User: The target is an AlpA family transcriptional regulator from Enterobacterales.

Target sequence: MVTSNQPPAQDYPTLEDSIMTKNISLLDNQLVDMRFITKLTGLTDKWFYKLIKDELFPKPIKLGRSSRWKKSEVELWLQQRIADSRGH

Starting antibody Fv, numbered sequentially along each chain: VH: QVQLVQSGAEVKKPGSSVKVSCKASGGSIRHWLLHWVRQAPGQGLEWMGGIFVAFGAADYNQRFKGRVTITADESTSTAYMELSSLRSEDTAVYYCARLIHFLHILPEDDYWGQGTLVTVSS VL: DIVMTQTPLSLSVTPGQPASISCRSSQSLLHILGYTMLHWYLQKPGQSPQLLIYFASKRASGVPDRFSGSGSGTDFTLKISRVEAEDVGVYYCMQALEMPLTFGQGTKLEIK

Structure prediction before any mutation:
Amino acid sequence: MVTSNQPPAQDYPTLEDSIMTKNISLLDNQLVDMRFITKLTGLTDKWFYKLIKDELFPKPIKLGRSSRWKKSEVELWLQQRIADSRGH
Amino acid sequence: QVQLVQSGAEVKKPGSSVKVSCKASGGSIRHWLLHWVRQAPGQGLEWMGGIFVAFGAADYNQRFKGRVTITADESTSTAYMELSSLRSEDTAVYYCARLIHFLHILPEDDYWGQGTLVTVSS
Amino acid sequence: DIVMTQTPLSLSVTPGQPASISCRSSQSLLHILGYTMLHWYLQKPGQSPQLLIYFASKRASGVPDRFSGSGSGTDFTLKISRVEAEDVGVYYCMQALEMPLTFGQGTKLEIK
Repeated sequence: MVTSNQPPAQDYPTLEDSIMTKNISLLDNQLVDMRFITKLTGLTDKWFYKLIKDELFPKPIKLGRSSRWKKSEVELWLQQRIADSRGH
Repeated sequence: QVQLVQSGAEVKKPGSSVKVSCKASGGSIRHWLLHWVRQAPGQGLEWMGGIFVAFGAADYNQRFKGRVTITADESTSTAYMELSSLRSEDTAVYYCARLIHFLHILPEDDYWGQGTLVTVSS
Repeated sequence: DIVMTQTPLSLSVTPGQPASISCRSSQSLLHILGYTMLHWYLQKPGQSPQLLIYFASKRASGVPDRFSGSGSGTDFTLKISRVEAEDVGVYYCMQALEMPLTFGQGTKLEIK
């Protein structure tokens, strides 16, 4: 994939397929933090705090003073943004 | 078939502000992440900031210390970059661009405006 | 901030000869989804930058196959197997892994 000349958009699942193929398992249902989200997207934490405030990003799970997100919800959010940029 | 067309060259005095426009032809910019990059004469490229248009979410290079404001108007498919408190060191060509990253992962998604020369002189 | 360091900063090449440009990043550009977030641009005289190579090694549409990119992690190379007059300009590497997006200093390619 990294060395491939294939367009990534042609290889990713549809929104509906992504939801159905991501069965929740206790072993596979990771929680991620803001660092993961910023590394995944290349965007800054200031962006995501604005989106959370505006209810445009999955709500955090509070673990004391820390915030976490389900990895699956972050990935679904990203897939929706890619779909929207493609005109879905 | 997307083109990014920027406003014309400007000559400004130190201490004033400049606002450069960037109009996309051929479609909506709503779901875009749009960047501004500048280039001083004979120098390299410097990222100034970007905006995720649908969310009105912008972020900026710290080097500009709040002198840059990036906005967009979806109804006219136009983005804007305003640079305040101009100095002679701000003389540069200013580009708007859509660059390859997490939303725009195809080579056909990389687009640059023609550039806008801003000259700051007494 | 990820610092991008290009060498050489200037390159004078006889037509038909190869050219090689190095780019080094201060940290790995490997994205967690497996993409290497390093792009190469050519800015021909009087023009906006144009994409040559994306994801370290993939040629953009319409770029001649005499251009190739390689490398991973922190060390990257752009090669021109046979330089032509139309290749004159300034070459930039750019990291797109995180904001602020950062560019190398540029490598000016000239014909002897």

All structures and binding effects here are computed rather than measured.

What is the expected affinity change for the mutant with heavy F52L and F102I?

Reply: A large predicted increase. In CDR-H2, Leu52 rests against target Trp47, as Phe52 does. In CDR-H3, Phe102 touches target Thr41, Leu43 and Leu78, while Ile102 keeps only Leu78. Nearby contacts shift, and heavy His101 gains a hydrogen bond to the target's Gly42 backbone. Smaller hydrophobic side chains may let the loops settle better, though neither substitution can be credited alone. This mutant becomes the parent.

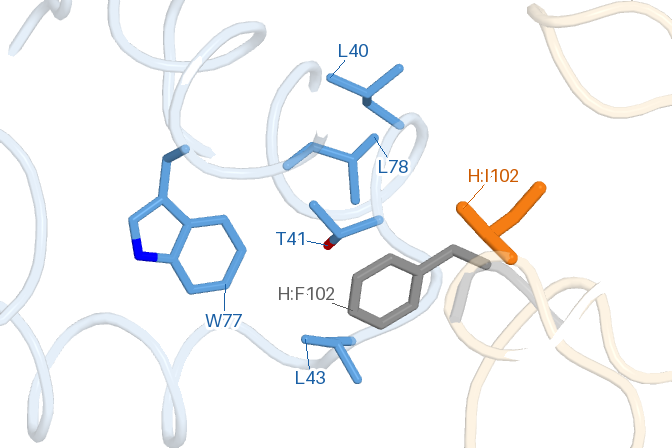
Heavy F102I near target Thr41, Leu43 and Leu78, with the old side chain gray, the new one orange and target residues blue. Here and below, any dashes link polar atoms that lie close in one sampled model; the description keeps to bonds found in a majority of the models.

User: Is heavy I102V with L103D worth pursuing for binding?

Reply: No, it is predicted to bind far worse. In the parent, heavy Ile102 contacts target Leu78, and the heavy Leu103 backbone hydrogen-bonds to target Ser85. The mutant has no reliable bound structure. Trimming one side chain and charging the next plausibly suits this hydrophobic patch poorly.

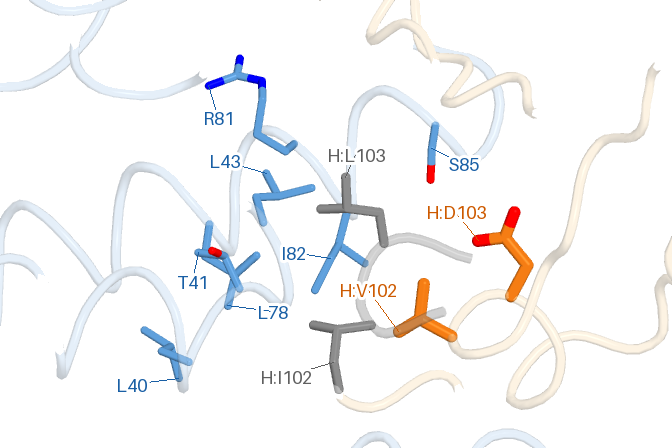
Heavy I102V and L103D laid onto the parent's pose, near target Leu78, Arg81, Ile82 and Ser85.

User: Would heavy H31S with light Y35N make a stronger or weaker binder?

Reply: Weaker, by prediction. Heavy His31 lies against target Asp84; serine keeps that contact, hydrogen-bonds to its backbone and touches target Ser85. Light Asn35 reaches target Thr14 and Leu15, whereas the tyrosine has no lasting partner. These added contacts do not explain the decline.

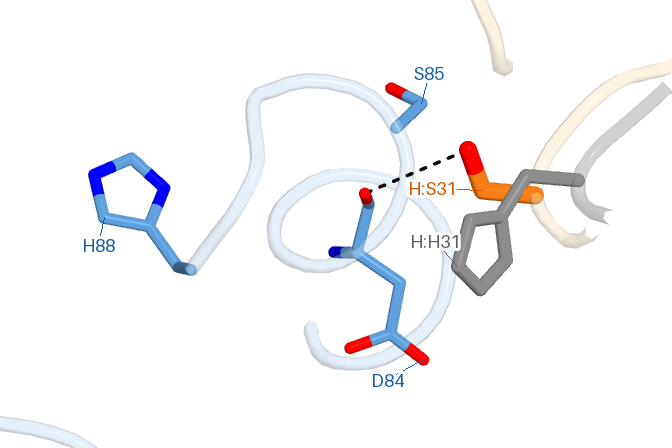
Heavy H31S beside target Asp84, Ser85 and His88.

User: What affinity change is expected from light H31W?

Reply: A large predicted decrease. Light His31, in CDR-L1, hydrogen-bonds to the backbone of target Lys39 and Leu40 and nestles against Leu40. With tryptophan, the antibody cannot be placed confidently. The bulkier ring probably cannot reproduce that close polar fit.

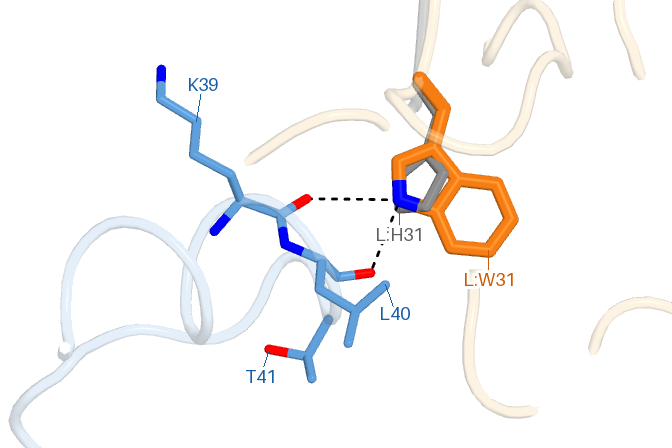
Light H31W beside target Lys39, Leu40 and Thr41.

User: Is heavy F55I together with light F55L worth pursuing?

Reply: No, modelled binding is worse. Heavy Phe55, in CDR-H2, spans target Leu51, Leu56, Trp77 and Arg81, but isoleucine reaches only the leucines. Light position 55 makes no consistent contact either way. Losing the heavy chain's broad ring is the likelier cause, although the pair does not isolate it.

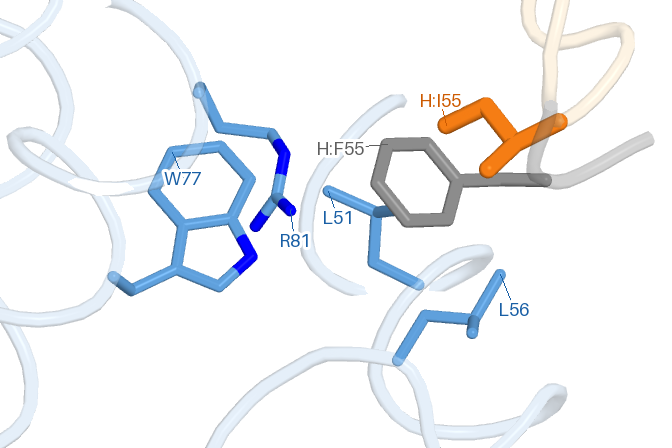
Heavy F55I among target Leu51, Leu56, Trp77 and Arg81.

User: With heavy F55R, would you call the binder stronger or weaker?

Reply: Far weaker in the prediction, with no dependable binding arrangement. Arginine would bring a positive charge into the largely hydrophobic site that the phenylalanine occupies, next to target Arg81. Both charge burial and repulsion may count against it.

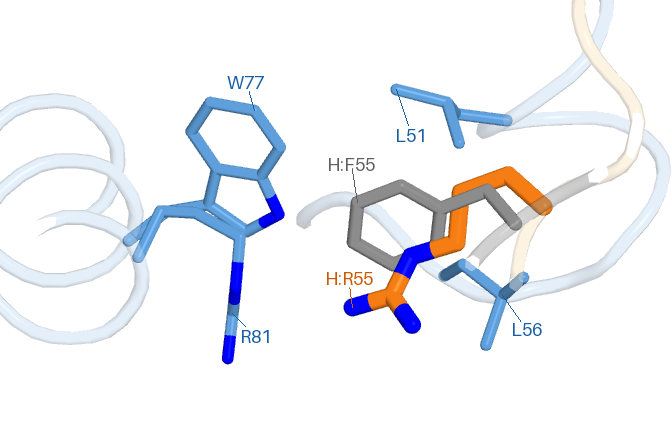
Heavy F55R with target Leu51, Leu56, Trp77 and Arg81.

User: How is affinity expected to change with heavy G50Q and light S61G?

Reply: It is predicted to fall sharply. Heavy Gly50, in CDR-H2, only grazes target Trp47, and light Ser61, in CDR-L2, has no stable target contact. The mutant's placement is uncertain. A polar amide may be unwelcome beside target Leu43 and Trp47, but the light substitution could also contribute.

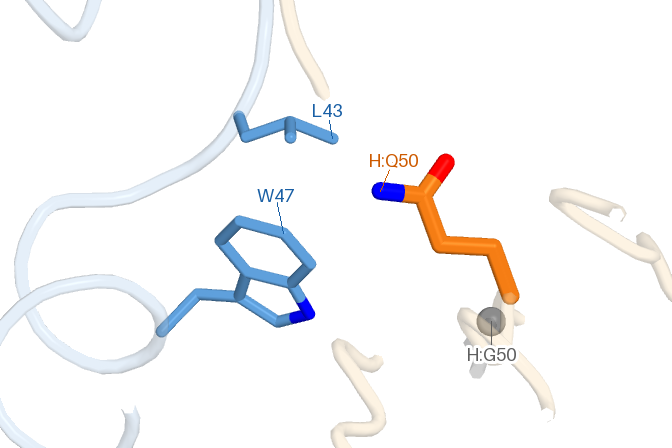
Heavy G50Q near target Leu43 and Trp47.

User: Is light Y35G worth pursuing for binding?

Reply: No, it is expected to bind worse. Neither tyrosine nor glycine at this CDR-L1 position holds a target contact, and light Met99 gains one with target Leu43, so the contacts leave the loss unexplained. Glycine might make the loop too flexible.

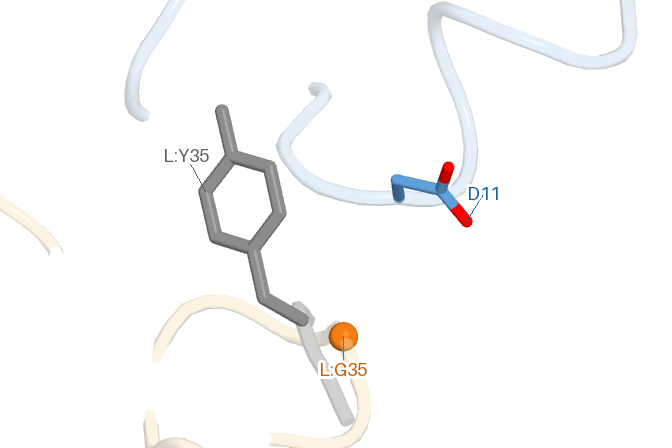
Light Y35G near target Asp11, with the parent laid onto the mutant's pose.

User: If heavy G50F and A54K are made, is the result stronger or weaker?

Reply: Stronger, as modelled. Heavy Phe50 packs against target Leu43 and Trp47, where glycine offers almost nothing. Heavy Lys54 replaces an unengaged alanine and forms a salt bridge with target Asp84, though it also approaches the like-charged Arg81. Heavy Ala57 gains a backbone hydrogen bond to target Trp47, while heavy Leu33 loses contact with that residue. Hydrophobic filling, charge pairing or both may explain the gain. This is the new parent.

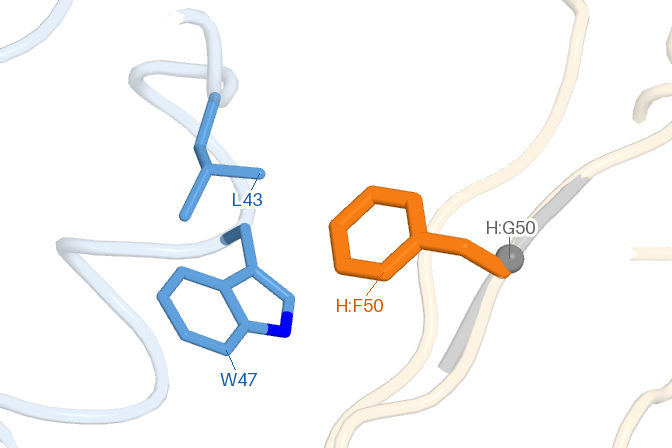
Heavy G50F near target Leu43 and Trp47, with the earlier binder laid onto the mutant's pose.

User: What is the expected affinity change for light L97S?

Reply: A predicted decrease. Leucine and serine at this CDR-L3 position both just brush target Gly42, so the contacts give no clear reason. Leucine may help support the loop's shape.

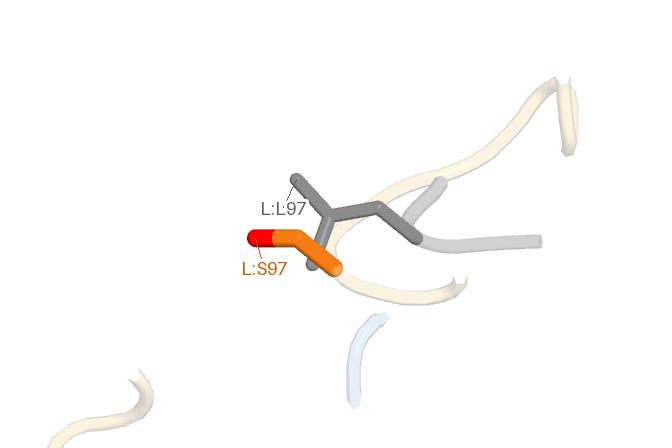
Light L97S, with no target residue close enough to draw.

User: Is heavy F55R worth pursuing on this parent?

Reply: No, predicted binding is again far worse. Heavy Phe55 here contacts target Leu51, Leu56 and Arg81, and the arginine mutant yields no trustworthy complex. The neighboring substitutions apparently make this site no more hospitable to a positive charge.

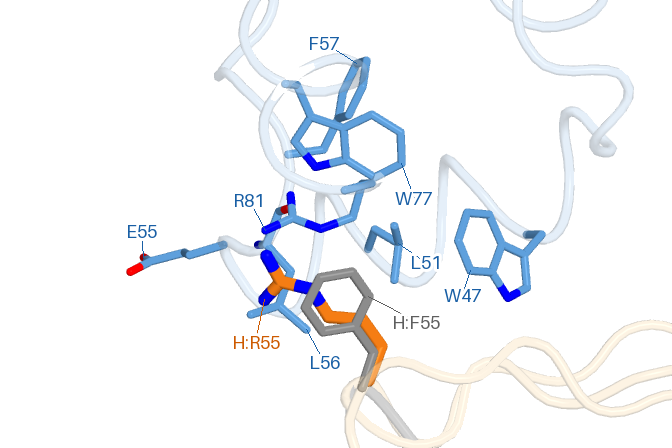
Heavy F55R laid onto the parent's pose, near target Leu51, Leu56, Trp77 and Arg81.

User: Would light M99Y give a stronger or weaker binder?

Reply: A far weaker one, by prediction. Light Met99, in CDR-L3, fits against target Leu43 and Thr44, and no convincing pose emerges with tyrosine. A rigid ring may not fit where flexible methionine does.

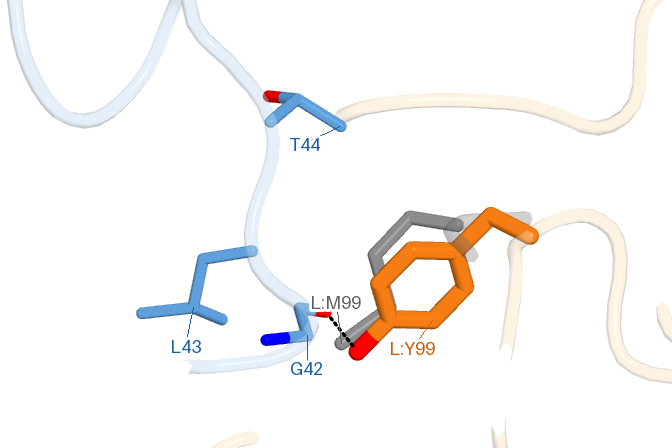
Light M99Y beside target Gly42, Leu43 and Thr44.

User: What change in affinity is expected for light Y54E?

Reply: None to speak of is predicted. Neither residue at this framework position engages the target steadily. Heavy His104 picks up a hydrogen bond to target Ser85 without evident benefit, and the parent stays as it is.

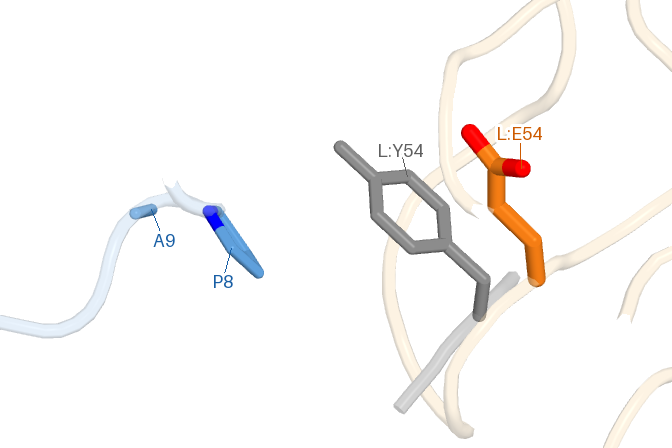
Light Y54E near target Pro8 and Ala9.

User: Is heavy H31N with light Y35K worth pursuing?

Reply: Not for binding, which is computed to be about the same. Heavy Asn31 preserves histidine's contact with target Asp84, and light Lys35, like tyrosine, finds no regular partner. Neither ring seems essential in this combination, but the pair is not carried forward.

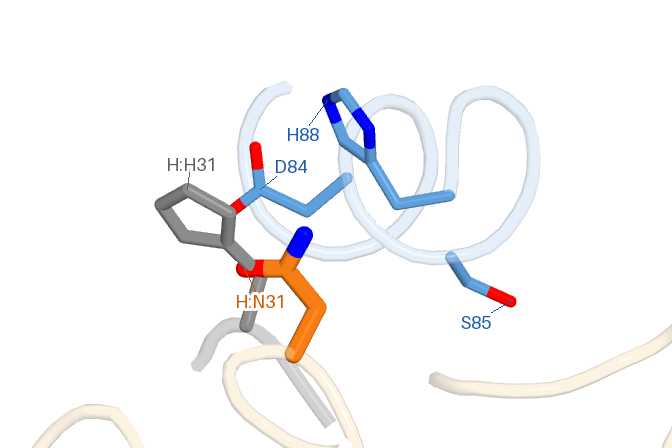
Heavy H31N beside target Asp84, Ser85 and His88.

User: Would you call the light M99G mutant stronger or weaker?

Reply: Much weaker, as predicted. Glycine makes a backbone hydrogen bond with target Gly42 but gives up methionine's packing against target Leu43 and Thr44. Light His31 also loses its bond to the target's Lys39 backbone. Taken with the tyrosine mutant, this suggests a space that needs filling by an adaptable side chain.

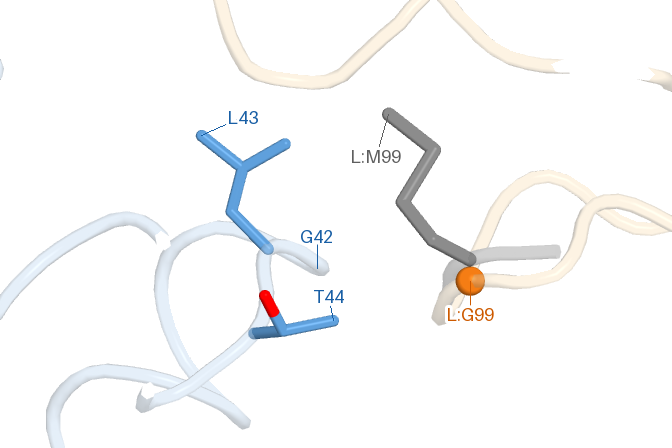
Light M99G beside target Gly42, Leu43 and Thr44.

User: What is the expected affinity change for heavy P107S?

Reply: A large predicted increase. Neither proline nor serine at this CDR-H3 position has a persistent target contact, so the effect looks indirect. Heavy His101 regains a hydrogen bond to the target's Gly42 backbone, heavy Ile102 takes over from Leu103 against target Leu78, and heavy Asp59 packs against target Thr44 again. Removing proline's backbone constraint may let the loop seat better. This mutant becomes the parent.

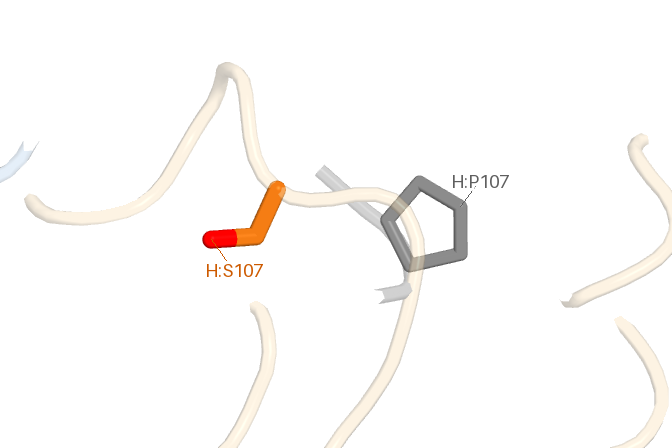
Heavy P107S, with the earlier binder laid onto the mutant's pose and no target residue close enough to draw.

User: Is heavy K54P with F55Q worth pursuing for binding?

Reply: No, it is predicted to bind worse. Heavy Pro54 loses lysine's salt bridge to target Asp84. Heavy Gln55 retains target Leu51 and Leu56 but not phenylalanine's contacts with Trp47, Trp77 and Arg81. Either loss could be responsible, and proline may also strain CDR-H2.

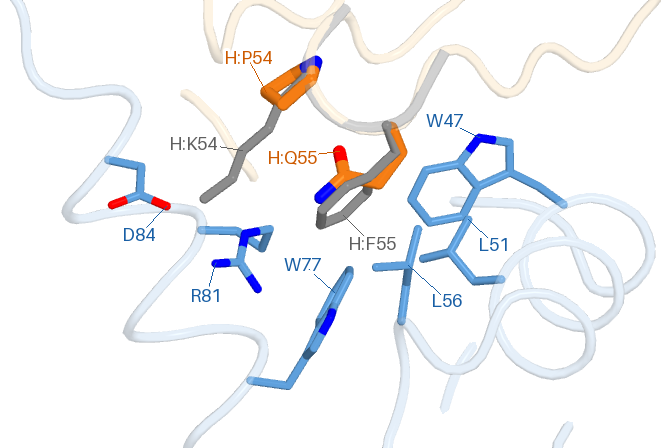
Heavy K54P and F55Q near target Trp47, Leu51, Leu56, Trp77, Arg81 and Asp84.

User: Which design is best overall, and what does this target want from a binder?

Reply: The best is the current parent, with heavy G50F, F52L, A54K, F102I and P107S and an unchanged light chain. It is predicted to bind far better than the start, with a confidently modelled interface.

Its sequence is: VH: QVQLVQSGAEVKKPGSSVKVSCKASGGSIRHWLLHWVRQAPGQGLEWMGFILVKFGAADYNQRFKGRVTITADESTSTAYMELSSLRSEDTAVYYCARLIHILHILSEDDYWGQGTLVTVSS VL: DIVMTQTPLSLSVTPGQPASISCRSSQSLLHILGYTMLHWYLQKPGQSPQLLIYFASKRASGVPDRFSGSGSGTDFTLKISRVEAEDVGVYYCMQALEMPLTFGQGTKLEIK

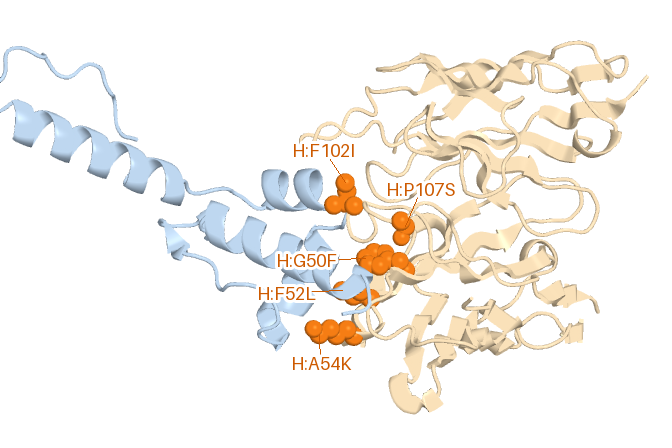
The whole final complex, with the target pale blue, the binder pale orange and side chains that differ from the start as orange spheres.

The predictions favor hydrophobic coverage of the target's helices and the loop around its Leu43. In CDR-H2, that means Phe50 and Leu52 against target Trp47, and the aromatic Phe55 reaching target Leu51, Leu56, Trp77 and Arg81. In CDR-H3, aliphatic side chains at 102, 103, 105 and 106 cover target Leu43, Leu78 and Ile82, with serine preferred to proline at heavy 107. On the light chain, Ile32 and Leu33 cover target Leu40, and flexible Met99 fits against target Leu43 and Thr44.

Polar contacts complete the site: light His31 and heavy His101 bond to the target backbone, heavy Asp59 to target Thr44, and heavy Lys54 to target Asp84. The gains at heavy 50, 52, 54 and 102 come from paired substitutions, so their individual worth is uncertain.

The predictions most clearly disfavor arginine at heavy 55, tryptophan at light 31, and tyrosine or glycine at light 99. Paired mutants also caution against polar replacements at heavy 50 and 103. Glycine at light 35 and serine at light 97 are best avoided too, even though those positions hardly touch the target.